Mutating a nanobody against a DUF2789 protein

The target is a DUF2789 domain-containing protein from Pseudomonadota: MEPVDHDMCELFAQLGLPSEPDAVRDFIRRHRPLASGVQLHEASLWTPAQAALLRDALQQDSDWAGVVDRLNAALHP

The starting binder is a nanobody: QVQLQESGGGLVQAGGSLRLSCAASGNTSYDGLMGWYRQAPGKEREFVAAILDPRLKAYADSVKGRFTISRDNAKNTVYLQMNSLKPEDTAVYYCASQNDKYWGQGTQVTVSS

Modelled complex:
């Protein structure tokens, strides 16, 4: 089980998802691995707003880029 | 429980500007993700813009460079500044919060040629 830190829980809270450490861990467990060739923001588990923000977080070099990159890695083990 | 109220819609000529507001009430002044969607007659609702924390924003390609989303947490309000409006921007605009769980009633934007 990959570790879940405060930044990851905060990302889930900000996205409007269940954000307790166990809920975050369960979300990642349920949805990993994303299919080959599916980028993080392309997964069918996001709303359009969530998808757009996840895509642009990495492109904008935002304060969120690091935690989004870790979420991507967790879903693409 | 969240209530969202859009305002600021209206009739404007192409090339004009409008600023939409989305006021949130009900204990959600700090709910993170807020977004704007729109639906033109006979079309599916489409994503327009979203904001997560005042510093992270995303836009649909069709509005990038013309629309700006912003947030005033002290007022529990999200804004959509729409510049260089085109007739194809004509739609009912909706704000949404929290994983698209809560929606406003919509405000009509009509852009005449």

The site is largely helical, centred on target Gln14 to Gly16 and Thr47 to Trp64. The nanobody meets it with its three binding loops, CDR1 to CDR3, and framework residues Tyr37 and Phe47. Numbering runs sequentially along each chain, without an antibody scheme.

All structures and outcomes here are computed predictions about the interface, not measurements. Each candidate mutates the baseline, the best binder so far.

Binder Leu52, in CDR2, rests against target Gln14 and Leu53. What follows from mutating leucine 52 to arginine? Predicted binding is sharply reduced, and no reliable pose emerges. A charge is probably hard to accommodate beside target Leu53.

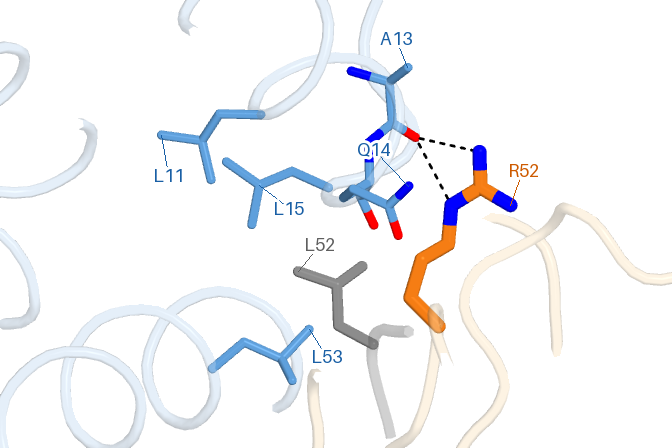
Leucine 52 (gray) to arginine (orange), with target Gln14, Leu15 and Leu53 in blue. Here and below, any dashes link polar atoms that lie close in one sampled model; the discussion ignores those that don't recur across predictions.

How does leucine 52 to histidine fare at the same spot? It too brings a large predicted loss, with no dependable placement. A rigid, polar ring seems a poor substitute for an aliphatic chain here.

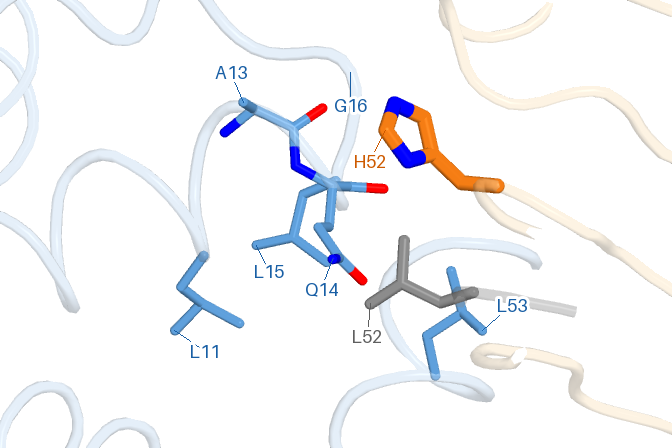
Leucine 52 to histidine, near target Gln14, Leu15 and Leu53.

And leucine 52 to methionine? The modelled interaction gets stronger, and this candidate becomes the baseline. Met52 keeps leucine's partners and adds target Leu15 and Trp64, while binder Asp31 gains a backbone hydrogen bond to target Gln14. A flexible, unbranched nonpolar chain probably reaches further across this hydrophobic patch.

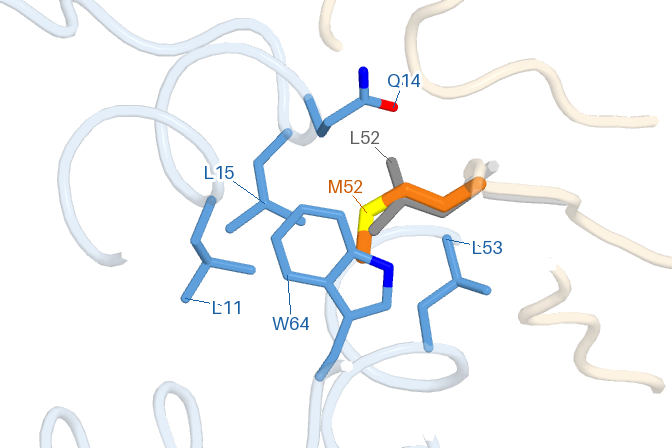
Leucine 52 to methionine, with target Gln14, Leu15, Leu53 and Trp64.

Binder Ala58, in CDR2, sits against target Ala52, Leu53 and Asp56. What does alanine 58 to valine do? The candidate is predicted to bind far more weakly. Valine touches the same residues, so the contacts offer no explanation; its branch may crowd the helix.

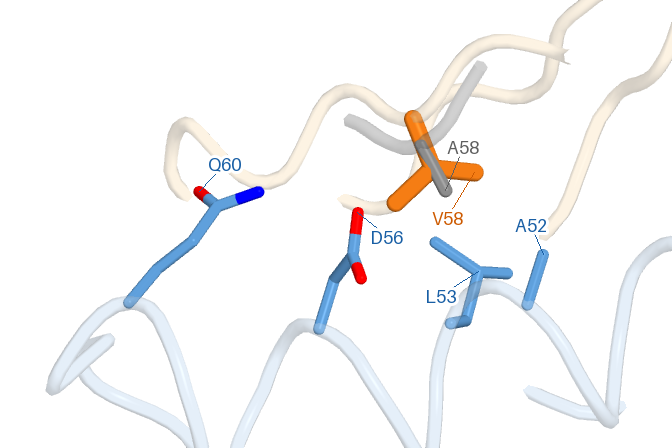
Alanine 58 to valine, beside target Ala52, Leu53 and Asp56.

Binder Asp53 and Lys57, in CDR2, make backbone hydrogen bonds to target Trp64 and Gln60 respectively, and CDR3's Asp100 touches target Thr47. What comes of combining aspartate 53 to glutamate, lysine 57 to leucine and aspartate 100 to glutamine? Predicted binding is reduced. Those contacts survive, but binder Tyr37 loses target Pro48 and its hydrogen bond to target Ala49. No single mutation can be blamed.

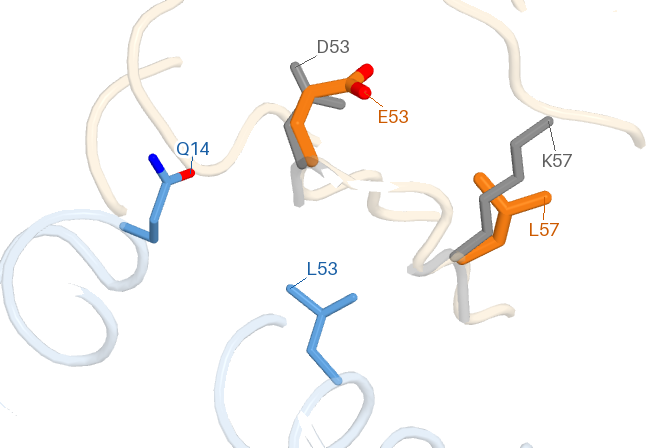
Lysine 57 to leucine and aspartate 53 to glutamate, with target Gln14 and Leu53.

Binder Met52 touches target Gln14, Leu15, Leu53 and Trp64. What about methionine 52 to asparagine? The modelled interaction gets much weaker. Asn52 hydrogen-bonds to the backbone of target Ala13 and Gln14 but abandons the hydrophobic partners, and binder Asp31 and Leu33 lose their bonds to Gln14. The new polar contacts apparently cannot repay those losses.

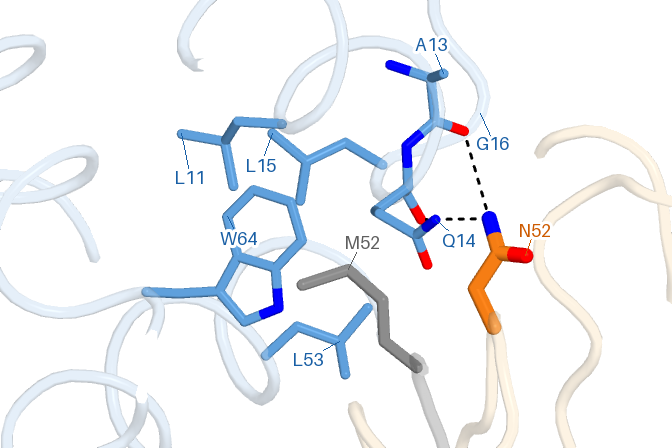
Methionine 52 to asparagine, with target Ala13, Gln14, Leu53 and Trp64.

Binder Gly32, in CDR1, grazes target Gln14; CDR2's Leu56 lies against target Leu53, Ala57 and Trp64; CDR3's Asn99 touches target Gly16 and hydrogen-bonds to Gln50. How do glycine 32 to leucine, leucine 56 to phenylalanine and asparagine 99 to threonine fare together? They give a large predicted loss. Phe56 adds target Asp56 and framework salt bridges appear, but Thr99 lacks the hydrogen bond, binder Asp31 loses its own, and binder Pro54 leaves target Asp63 and Trp64. Added bulk may displace the loops.

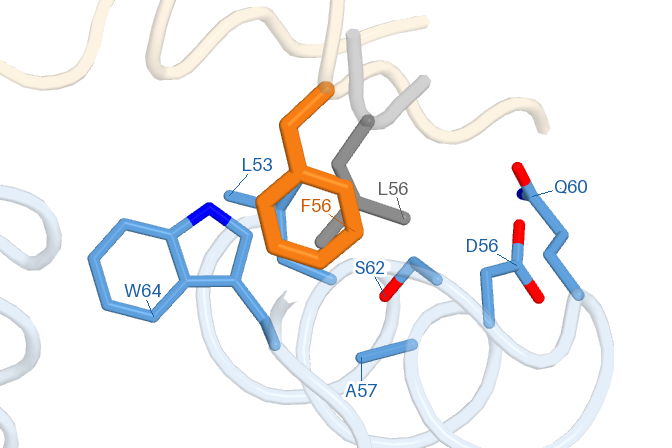
Leucine 56 to phenylalanine, with target Leu53, Asp56, Ala57 and Trp64.

Binder Ser29, in CDR1, has no lasting target contact. What does serine 29 to asparagine do? Predicted binding is essentially unchanged, and the baseline stays. Asn29 also finds no steady partner, which probably explains why.

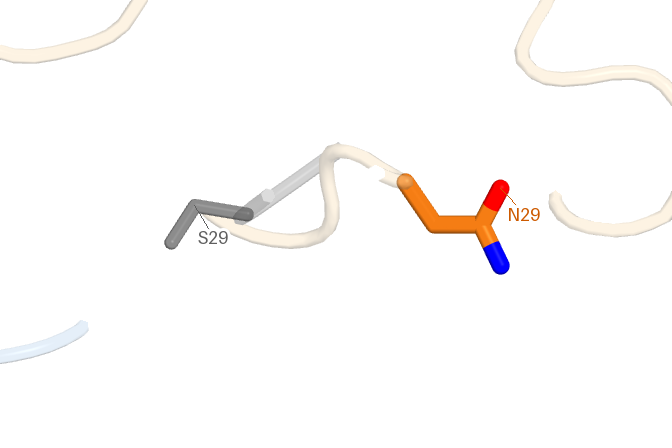
Serine 29 to asparagine, with the old binder overlaid on the new pose and no target residue nearby.

With binder Leu56 against target Leu53, Ala57 and Trp64, what follows from leucine 56 to valine? The modelled interaction gets weaker. Val56 retains Leu53 and Ala57 but seems too short to reach Trp64.

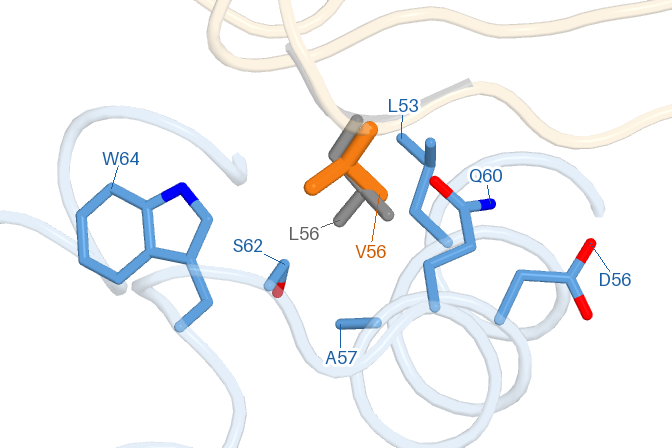
Leucine 56 to valine, with target Leu53, Ala57 and Trp64.

How about leucine 56 to tyrosine? Predicted binding is greatly reduced. Tyr56 meets target Ser62 and Trp64 but leaves Leu53 and Ala57, while binder Asp53 and Pro54 lose their hold on Trp64. The large ring probably cannot fit leucine's space.

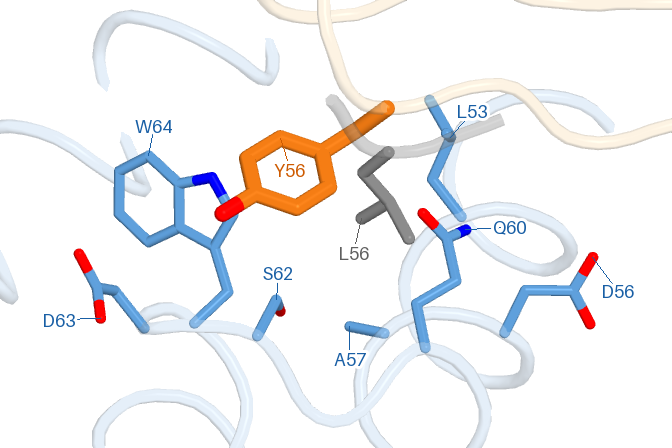
Leucine 56 to tyrosine, with target Leu53, Ala57, Ser62 and Trp64.

Binder Leu33, in CDR1, shares a backbone hydrogen bond with target Gln14 and touches Leu15, Ala49, Gln50 and Leu53, which binder Met52 and Ala58 also contact. What results from leucine 33 to valine, methionine 52 to phenylalanine and alanine 58 to valine? The predicted loss is large. The pose shifts, Val33 only brushes target Ala49, and Phe52 misses target Leu15 and Trp64. Val58 is costly alone, so the others' shares are unclear.

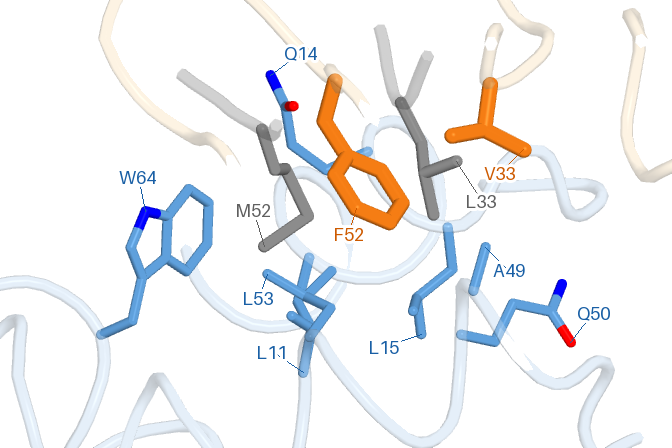
Methionine 52 to phenylalanine and leucine 33 to valine, with target Gln14, Ala49 and Leu53.

Binder Gln98, in CDR3, has no consistent target partner. What does glutamine 98 to glycine do? Predicted binding is improved, and Gly98 joins the baseline. It lightly touches target Leu15 and Gly16, binder Asn99 reaches target Leu17, and binder Lys64 no longer sits near the like-charged target Arg55. Removing the side chain may let the loop settle closer.

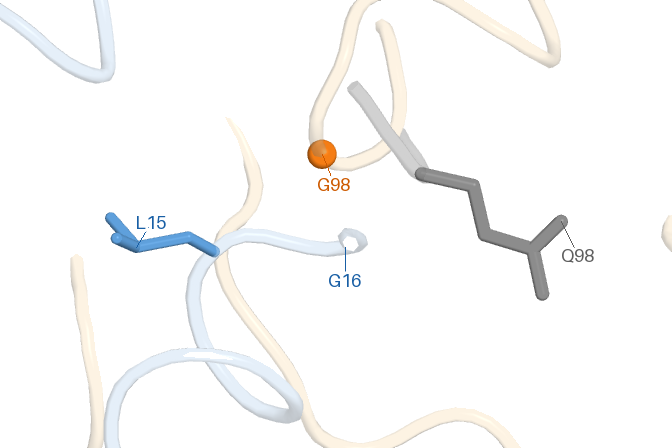
Glutamine 98 to glycine, with target Leu15 and Gly16.

Binder Gly32 skims target Gln14, binder Ala58 faces target Ala52, Leu53 and Asp56, and binder Asn99 now hydrogen-bonds to target Leu15 and Gln50. What about glycine 32 to glutamate, alanine 58 to serine and asparagine 99 to aspartate? This candidate is predicted to bind more tightly, and all three mutations carry forward. Ser58 hydrogen-bonds to target Asp56 and the Ala52 backbone, and Glu32 meets target Gly16. Asp99 makes only faint contacts, while binder Gly98 gains a backbone bond to target Gln50. Serine's small hydroxyl plausibly helps, but its contribution is not isolated.

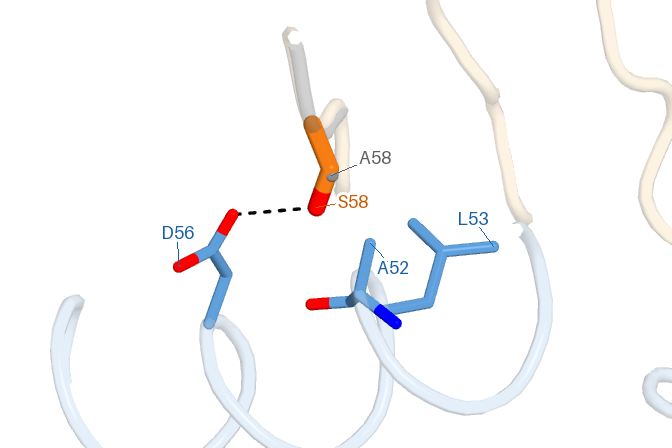
Alanine 58 to serine, with target Ala52, Leu53 and Asp56.

Binder Leu33, Leu56 and Ser58 all touch target Leu53. What happens with leucine 33 to lysine, leucine 56 to phenylalanine and serine 58 to methionine? The modelled interaction gets far weaker. The nanobody adopts a different pose, with Lys33 forming a salt bridge to target Asp56. Charge and bulk together probably disrupt the packing around Leu53.

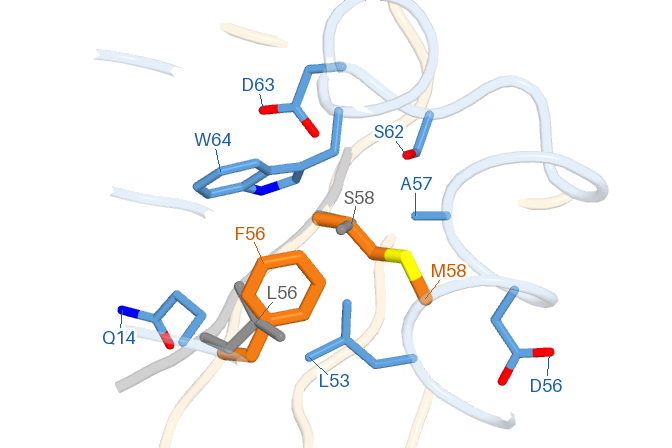
Leucine 56 to phenylalanine and serine 58 to methionine, with the old binder overlaid on the new pose near target Leu53, Asp56 and Trp64.

Binder Ser58 hydrogen-bonds to target Ala52 and Asp56. How does serine 58 to arginine fare? Predicted binding is severely reduced, and the nanobody cannot be placed with confidence. As with valine, the likely problem is limited room.

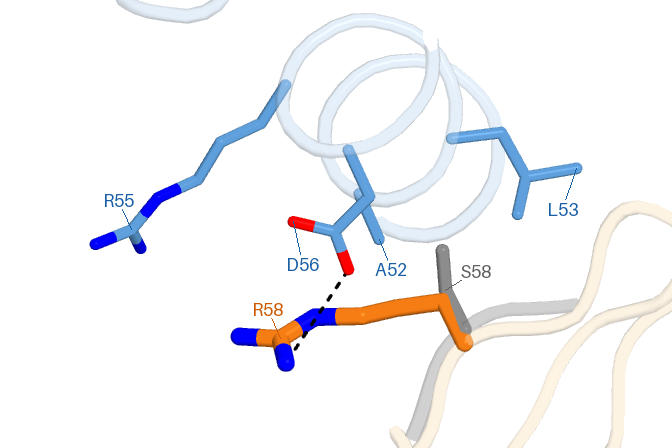
Serine 58 to arginine, with target Ala52, Arg55 and Asp56.

Binder Ile51, in CDR2, only grazes target Leu53. What does isoleucine 51 to arginine do? It causes a large predicted loss. Arg51 makes the same faint contact and binder Met52 gains target Leu15, but binder Leu33 loses target Gln50 and binder Ser58 loses target Leu53. The effect seems indirect: isoleucine may support the loop's shape.

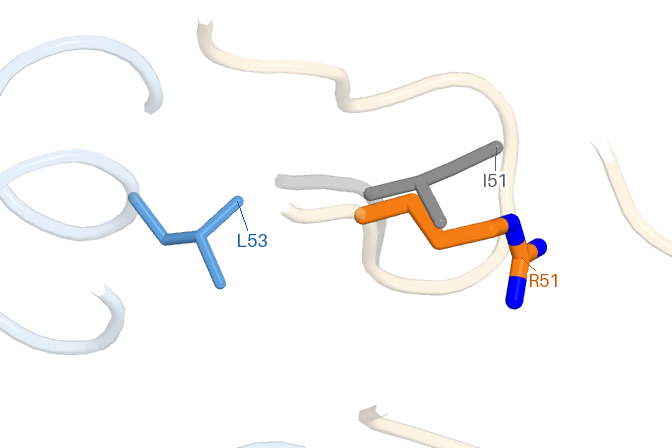
Isoleucine 51 to arginine, with target Leu53.

Binder Met52 lies against target Gln14, Leu53 and Trp64, while binder Asp99 brushes target Thr47 and binder Asp100 rests on it. What follows from methionine 52 to tyrosine, aspartate 99 to tyrosine and aspartate 100 to leucine? The candidate is predicted to bind much more weakly, without a trustworthy pose. A ring at 52 is a plausible suspect, given histidine's result, but the mutations cannot be separated.

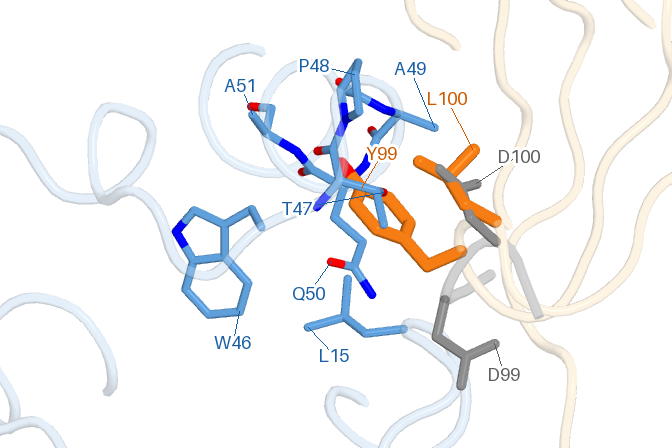
Aspartate 99 to tyrosine and aspartate 100 to leucine, overlaid on the earlier pose near target Thr47 and Gln50.

Binder Leu56 now contacts target Leu53, Asp56, Ala57 and Trp64. What about leucine 56 to serine? Predicted binding is reduced. Ser56 merely skims target Leu53, Ser62 and Trp64, probably leaving this hydrophobic space underfilled, as valine does.

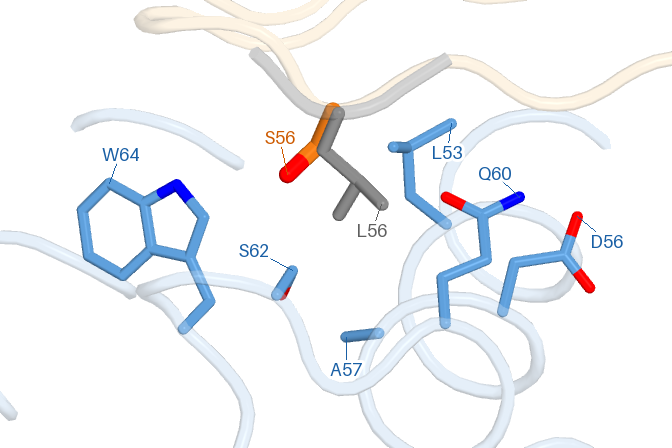
Leucine 56 to serine, with target Leu53, Ser62 and Trp64.

Given binder Ser58's bonds to target Ala52 and Asp56, what does serine 58 to glycine do? The modelled interaction gets weaker. Gly58 hardly reaches the helix, and binder Gly98 loses its bond to target Gln50. New contacts, including binder Tyr59's backbone bond to target Arg55, apparently cannot replace serine's packing and hydrogen bonds.

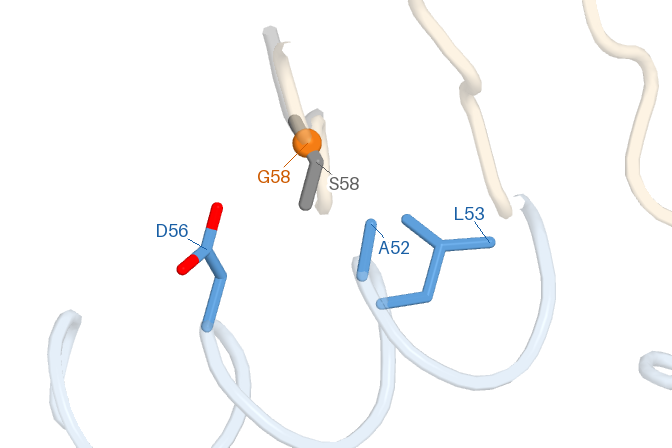
Serine 58 to glycine, with target Ala52, Leu53 and Asp56.

The best design overall carries Glu32, Met52, Ser58, Gly98 and Asp99. Its interface is confidently modelled, and it is predicted to bind far more tightly than the starting nanobody.

Its sequence is: QVQLQESGGGLVQAGGSLRLSCAASGNTSYDELMGWYRQAPGKEREFVAAIMDPRLKSYADSVKGRFTISRDNAKNTVYLQMNSLKPEDTAVYYCASGDDKYWGQGTQVTVSS

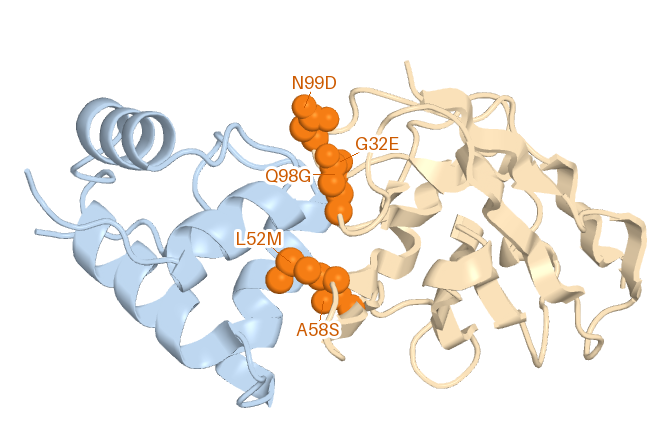
The final complex, with the target pale blue, the binder pale orange and the changed side chains as orange spheres.

The predictions favor nonpolar cover over target Leu15, Leu53 and Trp64, supplied by binder Leu33, a flexible methionine at 52 and a leucine at 56. Binder position 58 suits a small side chain, with serine able to bond to the helix, and glycine suits 98. Framework Tyr37 and Phe47 hold target Pro48 and Ala49, while backbone hydrogen bonds reach target Gln14, Gln50, Gln60 and Trp64.

In the binder, they disfavor charged or polar residues, and probably rings, at 52; shorter or aromatic residues at 56; branching, bulk or glycine at 58; and arginine at 51. New salt bridges or hydrogen bonds bring no predicted gain in candidates that disrupt the central hydrophobic packing.